Side-chain changes in a nanobody against plasmid maintenance system killer protein

The target was plasmid maintenance system killer protein: MEIFYKTKKLAKVLNSSKLIDKNYGASANKLKIRLDDMAMADNLEILMGLPGRHHPLTGDRKGQFACDLEHPFRLIYEPANEPLPTDENNSLIYSEVTIVEIIEVKDYH

The starting nanobody, numbered sequentially along its chain, was: QVQLQESGGGLVQAGGSLRLSCAASGNDVGTFAMGWYRQAPGKEREFVAAISYSGYTKYADSVKGRFTISRDNAKNTVYLQMNSLKPEDTAVYYCASGLGTYWGQGTQVTVSS

All structures and binding changes described here were computed predictions, not laboratory measurements.

1. The change Y53H, in the binder's CDR2, was predicted to be neutral. Histidine lay against the target's Ile33 just as tyrosine had, which suggested that a smaller aromatic ring could cover this nonpolar side chain. Nearby, the binder's Asp28 gained packing against the target's Lys32, while the binder's Ala33 lost its packing against the target's Asp36. The starting design remained the running best.

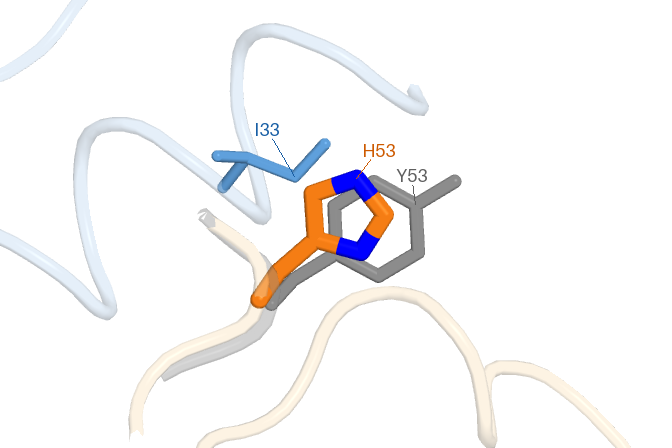
Y53H beside the target's Ile33, with the old side chain in gray, the new one in orange and target residues in blue. The close-ups each come from a single predicted structure, whose polar contacts are dashed; the discussion ignores those that don't recur across predictions.

2. A33P in CDR1 and Y56S in CDR2, made together, were predicted to be highly deleterious, and the variant had no reliable binding pose. The binder's Ala33 had made a backbone hydrogen bond to the target's Asp36 and rested on Asp36 and Met40, while its Tyr56 had covered the target's Met40, Ile46 and Leu50. Proline lacks a backbone NH to donate, and serine is too small to span that hydrophobic patch, so either change could have been responsible.

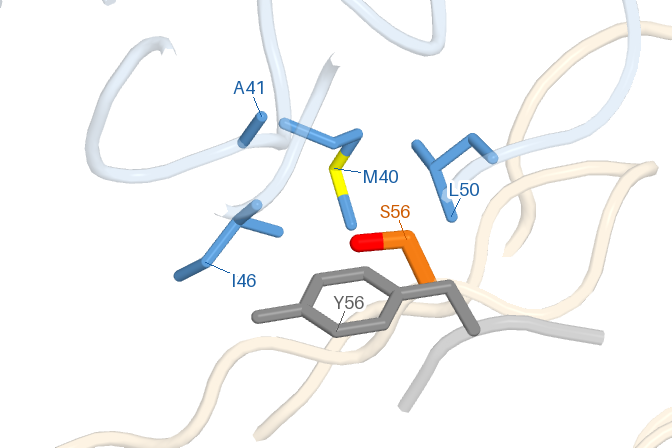
Y56S with the target's Met40, Ala41, Ile46 and Leu50.

3. With F32W in CDR1, the modelled interaction was essentially unchanged. The binder's Phe32 had only grazed the target's Ser17 and Asp36, whereas the larger indole packed against both and against Lys32. The binder's Leu99 meanwhile lost contact with the target's Met40, perhaps offsetting the gain. The change was not kept.

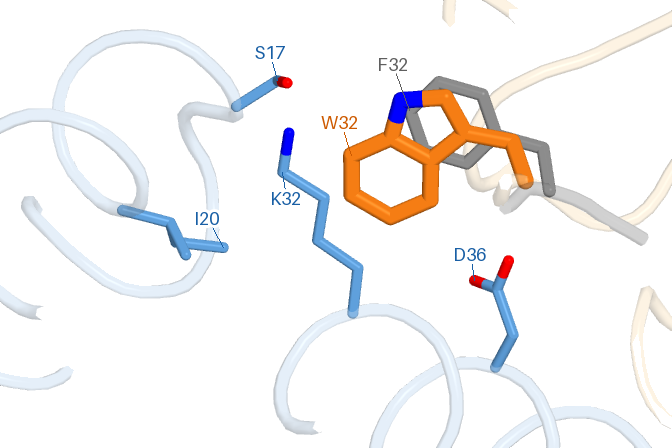
F32W with the target's Ser17, Ile20, Lys32 and Asp36.

4. The CDR2 variant S52D scored far below the running best and could not be placed on the target with confidence. The binder's Ser52 had sat against the target's Met40, close to Asp37. An aspartate there would press a negative charge against a nonpolar side chain and toward another carboxylate, a likely source of the penalty.

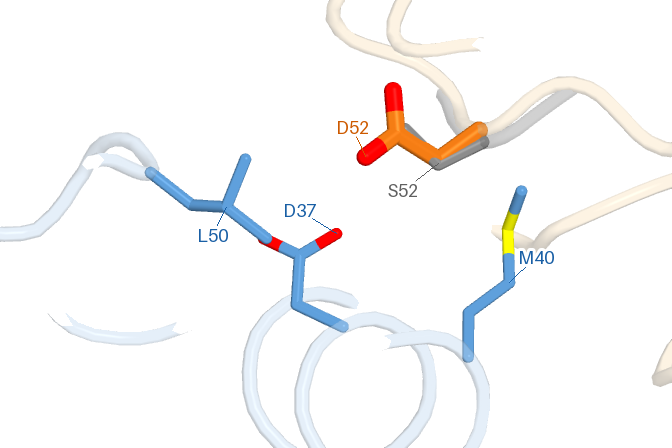
S52D laid onto the earlier design's pose, with the target's Asp37, Met40 and Leu50.

5. S52H was predicted to be harmful. Histidine kept the serine's contact with the target's Met40, reached Leu50 and formed a hydrogen bond to Asp37, but the nanobody shifted on the target. The binder's Phe32 now met the target's Lys32 and Ile33, and its Ala50 met Met40, while its Asp28 lost a hydrogen bond to the target's Ser17 and a salt bridge with Lys32. The ring appeared to fit only at the expense of contacts elsewhere.

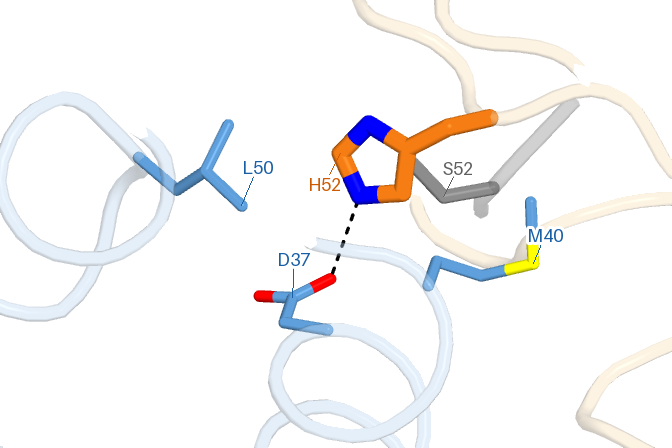
S52H with the target's Asp37, Met40 and Leu50.

6. Y56E made the modelled interaction much weaker, leaving no well-defined pose. The binder's tyrosine had offered a broad, flat face to the target's Met40, Ile46 and Leu50. Glutamate offers little nonpolar surface, and its charge would probably be costly to bury among those residues. The starting design was still the running best.

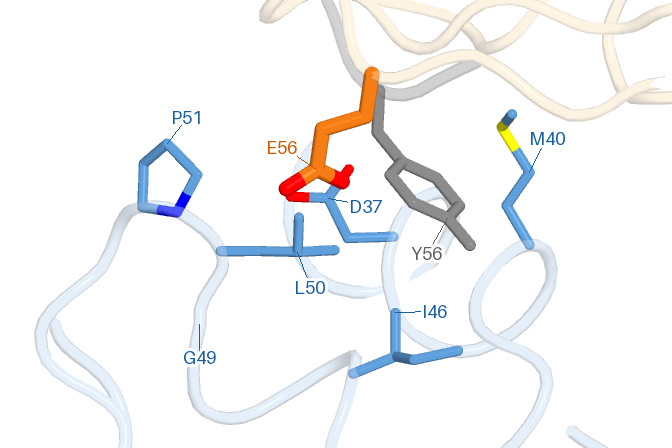
Y56E laid onto the earlier design's pose, with the target's Asp37, Met40, Ile46, Leu50 and Pro51.

7. T31V, in CDR1, was predicted to be beneficial. Valine packed against the same target residues as threonine had, Asn29, Lys32 and Ile33, although the binder's Leu99 drew away from the target's Ala39. The two side chains have nearly the same shape, with a methyl group in valine where threonine has a hydroxyl. That hydroxyl had shown no hydrogen bond to the target, so a methyl probably better suited Ile33 and the aliphatic stem of Lys32. This variant became the running best.

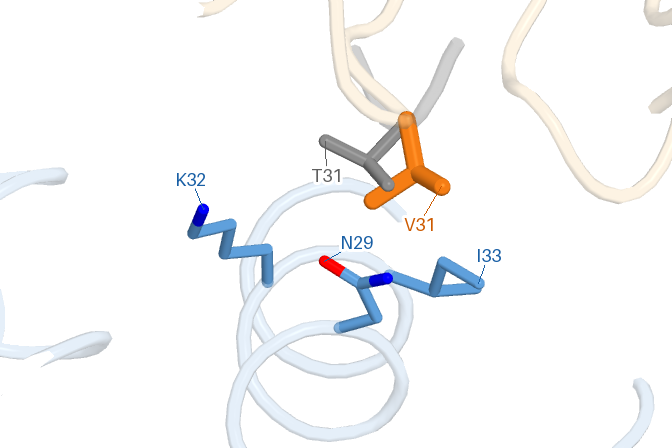
T31V with the target's Asn29, Lys32 and Ile33.

8. D28F, also in CDR1, scored far below the new running best. The binder's Asp28 had formed a hydrogen bond with the target's Ser17 and a salt bridge with Lys32, despite lying near the like-charged Asp21. Phenylalanine could make neither bond and merely brushed Ser17 and Asp21. Relief of the charge repulsion, together with renewed packing of the binder's Ala33 on the target's Met40, apparently fell well short of compensating.

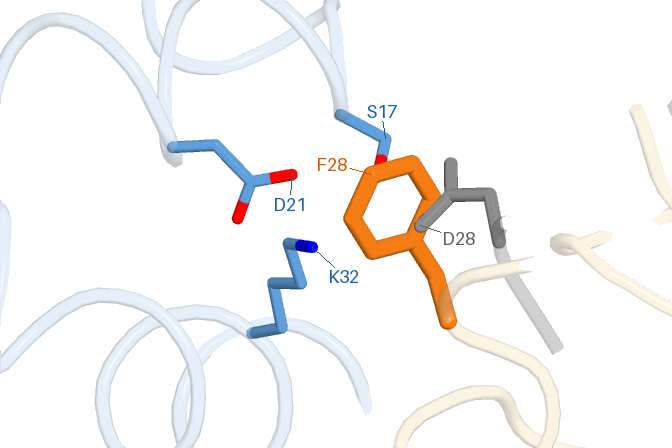
D28F with the target's Ser17, Asp21 and Lys32.

9. Y56H was predicted to be strongly deleterious, and no dependable pose emerged. Histidine preserved a ring at this binder position, but one smaller and more polar than tyrosine's. The target's Met40, Ile46 and Leu50 therefore seemed to need broad hydrophobic cover, which aromatic character alone did not supply.

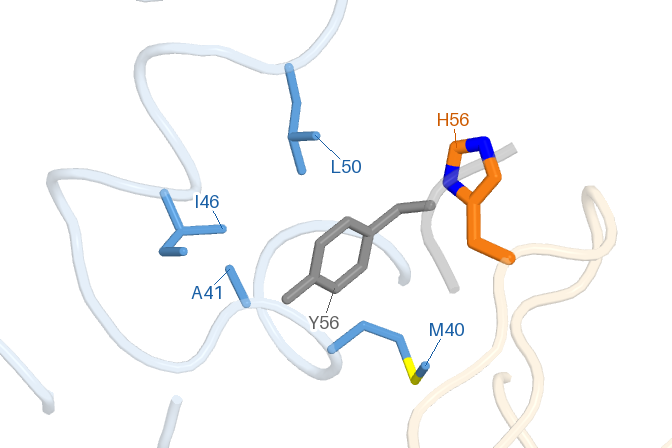
Y56H with the target's Met40, Ala41, Ile46 and Leu50.

10. Combining S52R with Y53W greatly weakened the modelled interaction and left the binding geometry uncertain. In the running best, the binder's Ser52 formed a hydrogen bond with the target's Asp37 and touched Met40, and its Tyr53 lay on the target's Ile33. Arginine might in principle pair with Asp37, but it could well have been too long for the space serine occupied. This variant could not separate the two changes.

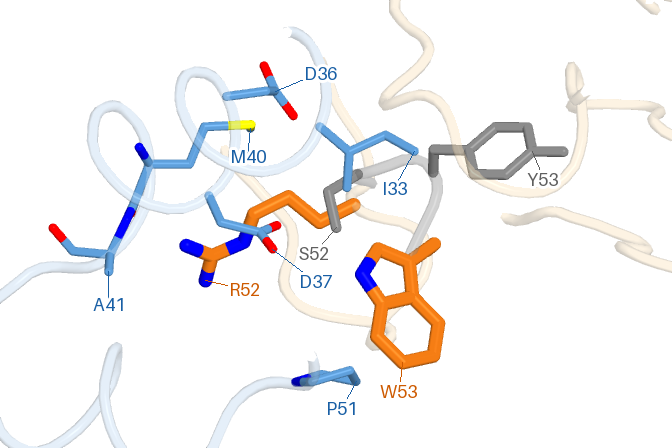
S52R and Y53W with the target's Ile33, Asp36, Asp37 and Met40.

11. The pair S52M and Y56F was predicted to be very harmful, again without a trustworthy pose. Methionine added bulk at binder position 52 and gave up the hydroxyl that had bonded to the target's Asp37. Phenylalanine retained the ring that had lain over the target's Met40, Ile46 and Leu50, losing only its hydroxyl. The first change was chemically the more drastic, but neither was tested alone.

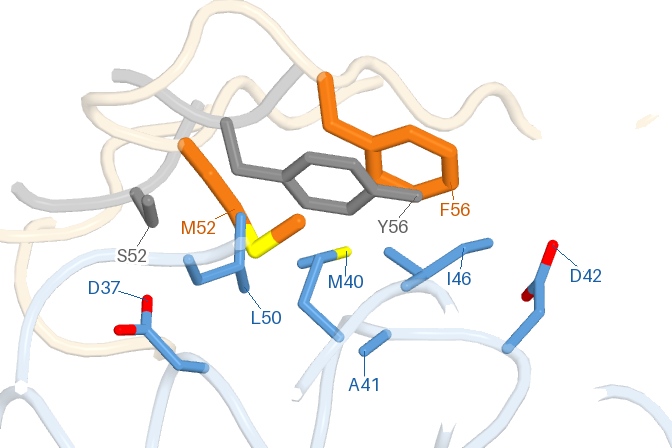
Y56F and S52M with the target's Asp37, Met40, Ile46 and Leu50.

12. With F32H, the modelled interaction got stronger. The binder's Phe32 had rested against the target's Ser17 in the running best, whereas histidine made only glancing contact with Ser17 and Asp36. The contacts did not explain the gain, though a more polar ring may have been more at ease beside these polar residues. His32 was carried forward with Val31.

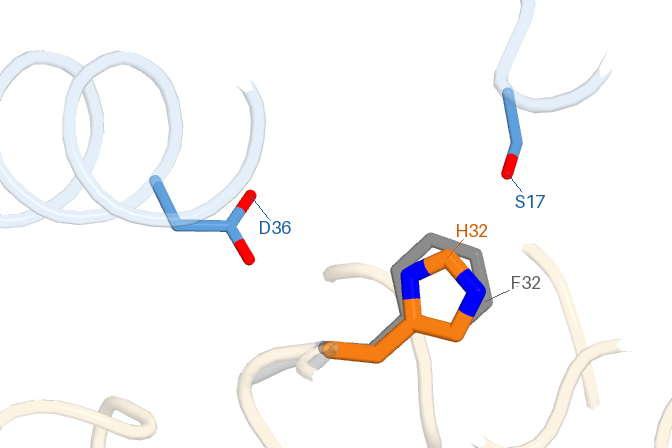
F32H with the target's Ser17 and Asp36.

13. The V31I variant scored below the running best. Isoleucine touched the target's Asn29, Lys32 and Ile33, just as valine had, so the contacts offered no direct explanation. Taken with the earlier threonine, the result suggested a site that preferred a nonpolar side chain but had little room for an extra carbon. Valine stayed.

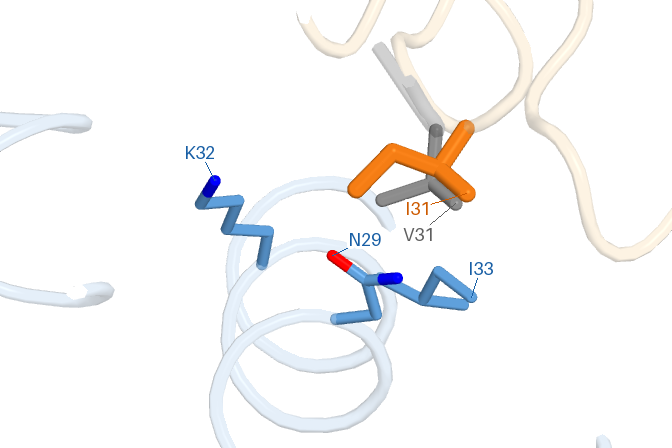
V31I with the target's Asn29, Lys32 and Ile33.

14. Y53R was predicted to be severely deleterious. Arginine still lay against the target's Ile33, so loss of that contact did not account for the result. A flexible, charged chain was probably a poor substitute for the rigid aromatic face that tyrosine or histidine had presented, and the target's nearby Lys32 may have added repulsion.

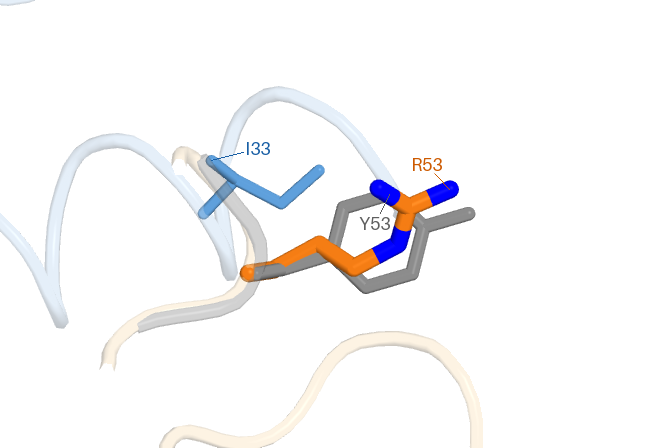
Y53R beside the target's Ile33.

15. S52T in CDR2, together with L99F in CDR3, was predicted to be helpful. Threonine preserved the serine's hydrogen bond to the target's Asp37 and its contact with Met40, and added packing against Asp36 and Asp37. Phenylalanine spread over the target's Asp36, Ala39 and Met40, where leucine had been touching only Met40. The binder's Ala50 also came to rest on Met40. Closer packing around this target helix was a plausible cause, although neither change could be credited individually. Both entered the running best.

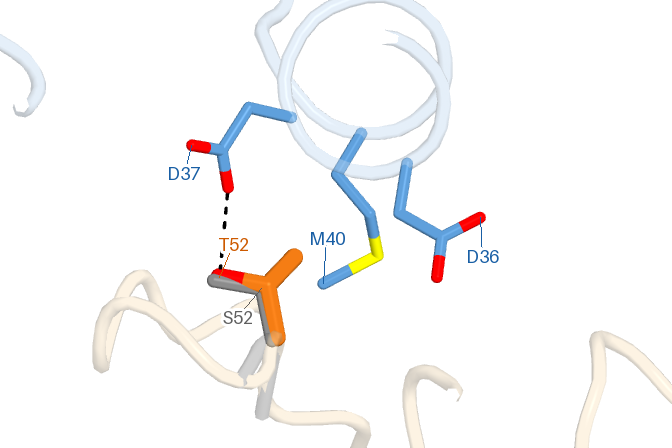
S52T with the target's Asp36, Asp37 and Met40.

16. G98K, in CDR3, scored level with the running best. The binder's glycine had made no lasting contact with the target, and lysine reached out to form a hydrogen bond with the target's Ser17. Such a bond may yield little once the flexible side chain has been ordered and partly stripped of water. Glycine was retained.

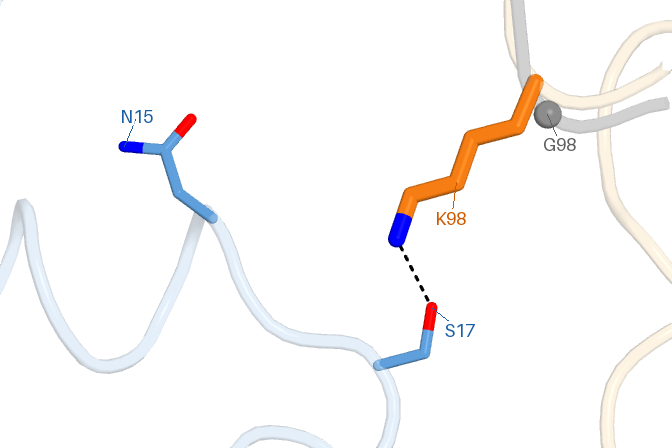
G98K with the target's Asn15 and Ser17.

17. Made on its own, Y53W was predicted to be harmless. The indole took over the tyrosine's contact with the target's Ile33 and found no further partner, so the running best kept Tyr53. This tolerance pointed toward Arg52 as the difficulty in the earlier S52R and Y53W pair, although the binder had changed at other positions since then.

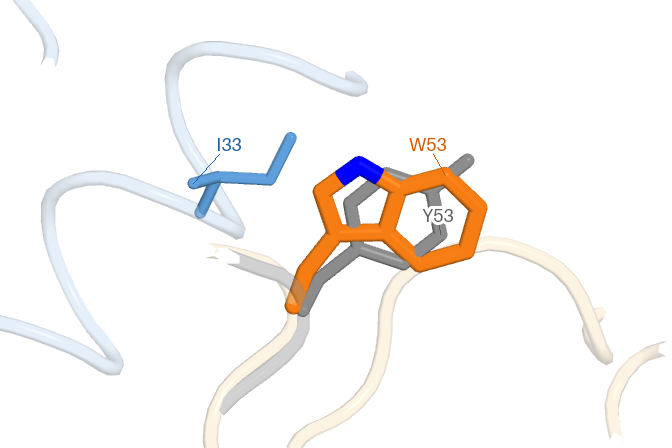
Y53W beside the target's Ile33.

18. Y53N weakened the modelled interaction. Asparagine still reached the target's Ile33, but the binder's Val31 lost contact with that residue, and its Thr52 no longer packed against the target's Asp36 and Asp37. A ring at position 53 may thus have helped to seat its neighbours, in a way that a small amide could not. The change was dropped.

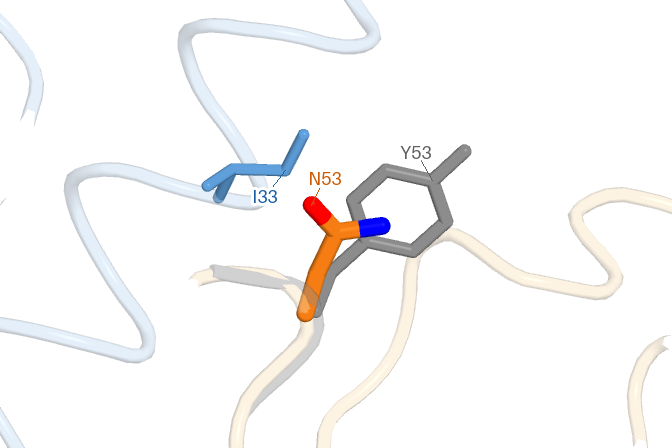
Y53N beside the target's Ile33.

19. K58H, in CDR2, was predicted to be deleterious. The binder's Lys58 had lain along the target's Met40, donated a hydrogen bond to its backbone and formed a salt bridge with Asp42. Histidine, shorter and mostly uncharged, made only marginal contact with either residue. The position appeared to need both the reach and the charge of lysine.

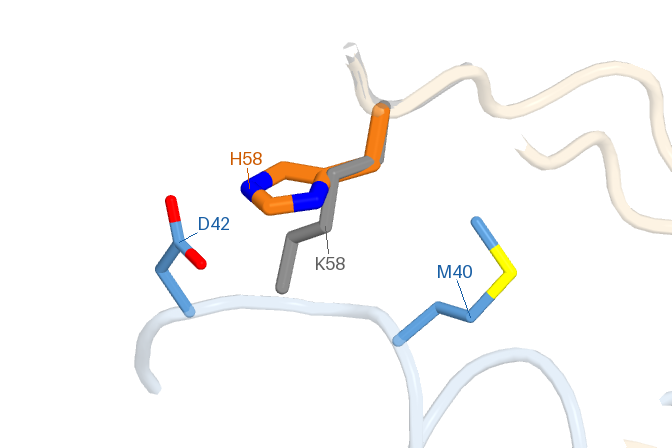
K58H with the target's Met40 and Asp42.

The best design overall was variant 15, which carried T31V, F32H, S52T and L99F. It scored far above the starting nanobody in predicted binding, and its interface was modelled with confidence.

Its sequence was: QVQLQESGGGLVQAGGSLRLSCAASGNDVGVHAMGWYRQAPGKEREFVAAITYSGYTKYADSVKGRFTISRDNAKNTVYLQMNSLKPEDTAVYYCASGFGTYWGQGTQVTVSS

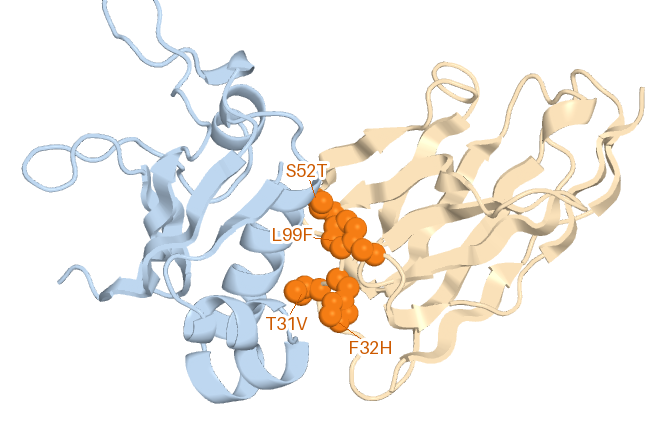
The final complex, with the target in pale blue, the binder in pale orange and the side chains that differ from the start as orange spheres.

The predictions favored a binder that enclosed the target's Met40 and paired with the acidic residues around it. The binder's Tyr56 supplied a large aromatic face for the target's Met40, Ala41, Ile46 and Leu50, while Ala50 and Phe99 added nonpolar packing on Met40. Small hydroxyl-bearing side chains, the binder's Thr52 and Ser54, bonded to the target's Asp37, although Thr52 and Phe99 were only ever assessed together. The backbone of the binder's Ala33 bonded to the target's Asp36, and the long, positive Lys58 engaged Asp42.

Around the target's Ile33, the predictions favored a compact nonpolar valine at binder position 31 and an aromatic ring at 53. Histidine was preferred at binder position 32, for reasons that remained unclear. Aspartate was much preferred to phenylalanine at 28, though its bonds to the target's Ser17 and Lys32 were absent from the final model, where it still lay near Asp21.

The changes to avoid, according to the predictions, were charge or bulk at binder position 52, smaller polar or charged residues at 56, arginine or asparagine at 53, extra length at 31 and loss of the lysine at 58. Added contacts from positions 32 and 98 brought no predicted advantage.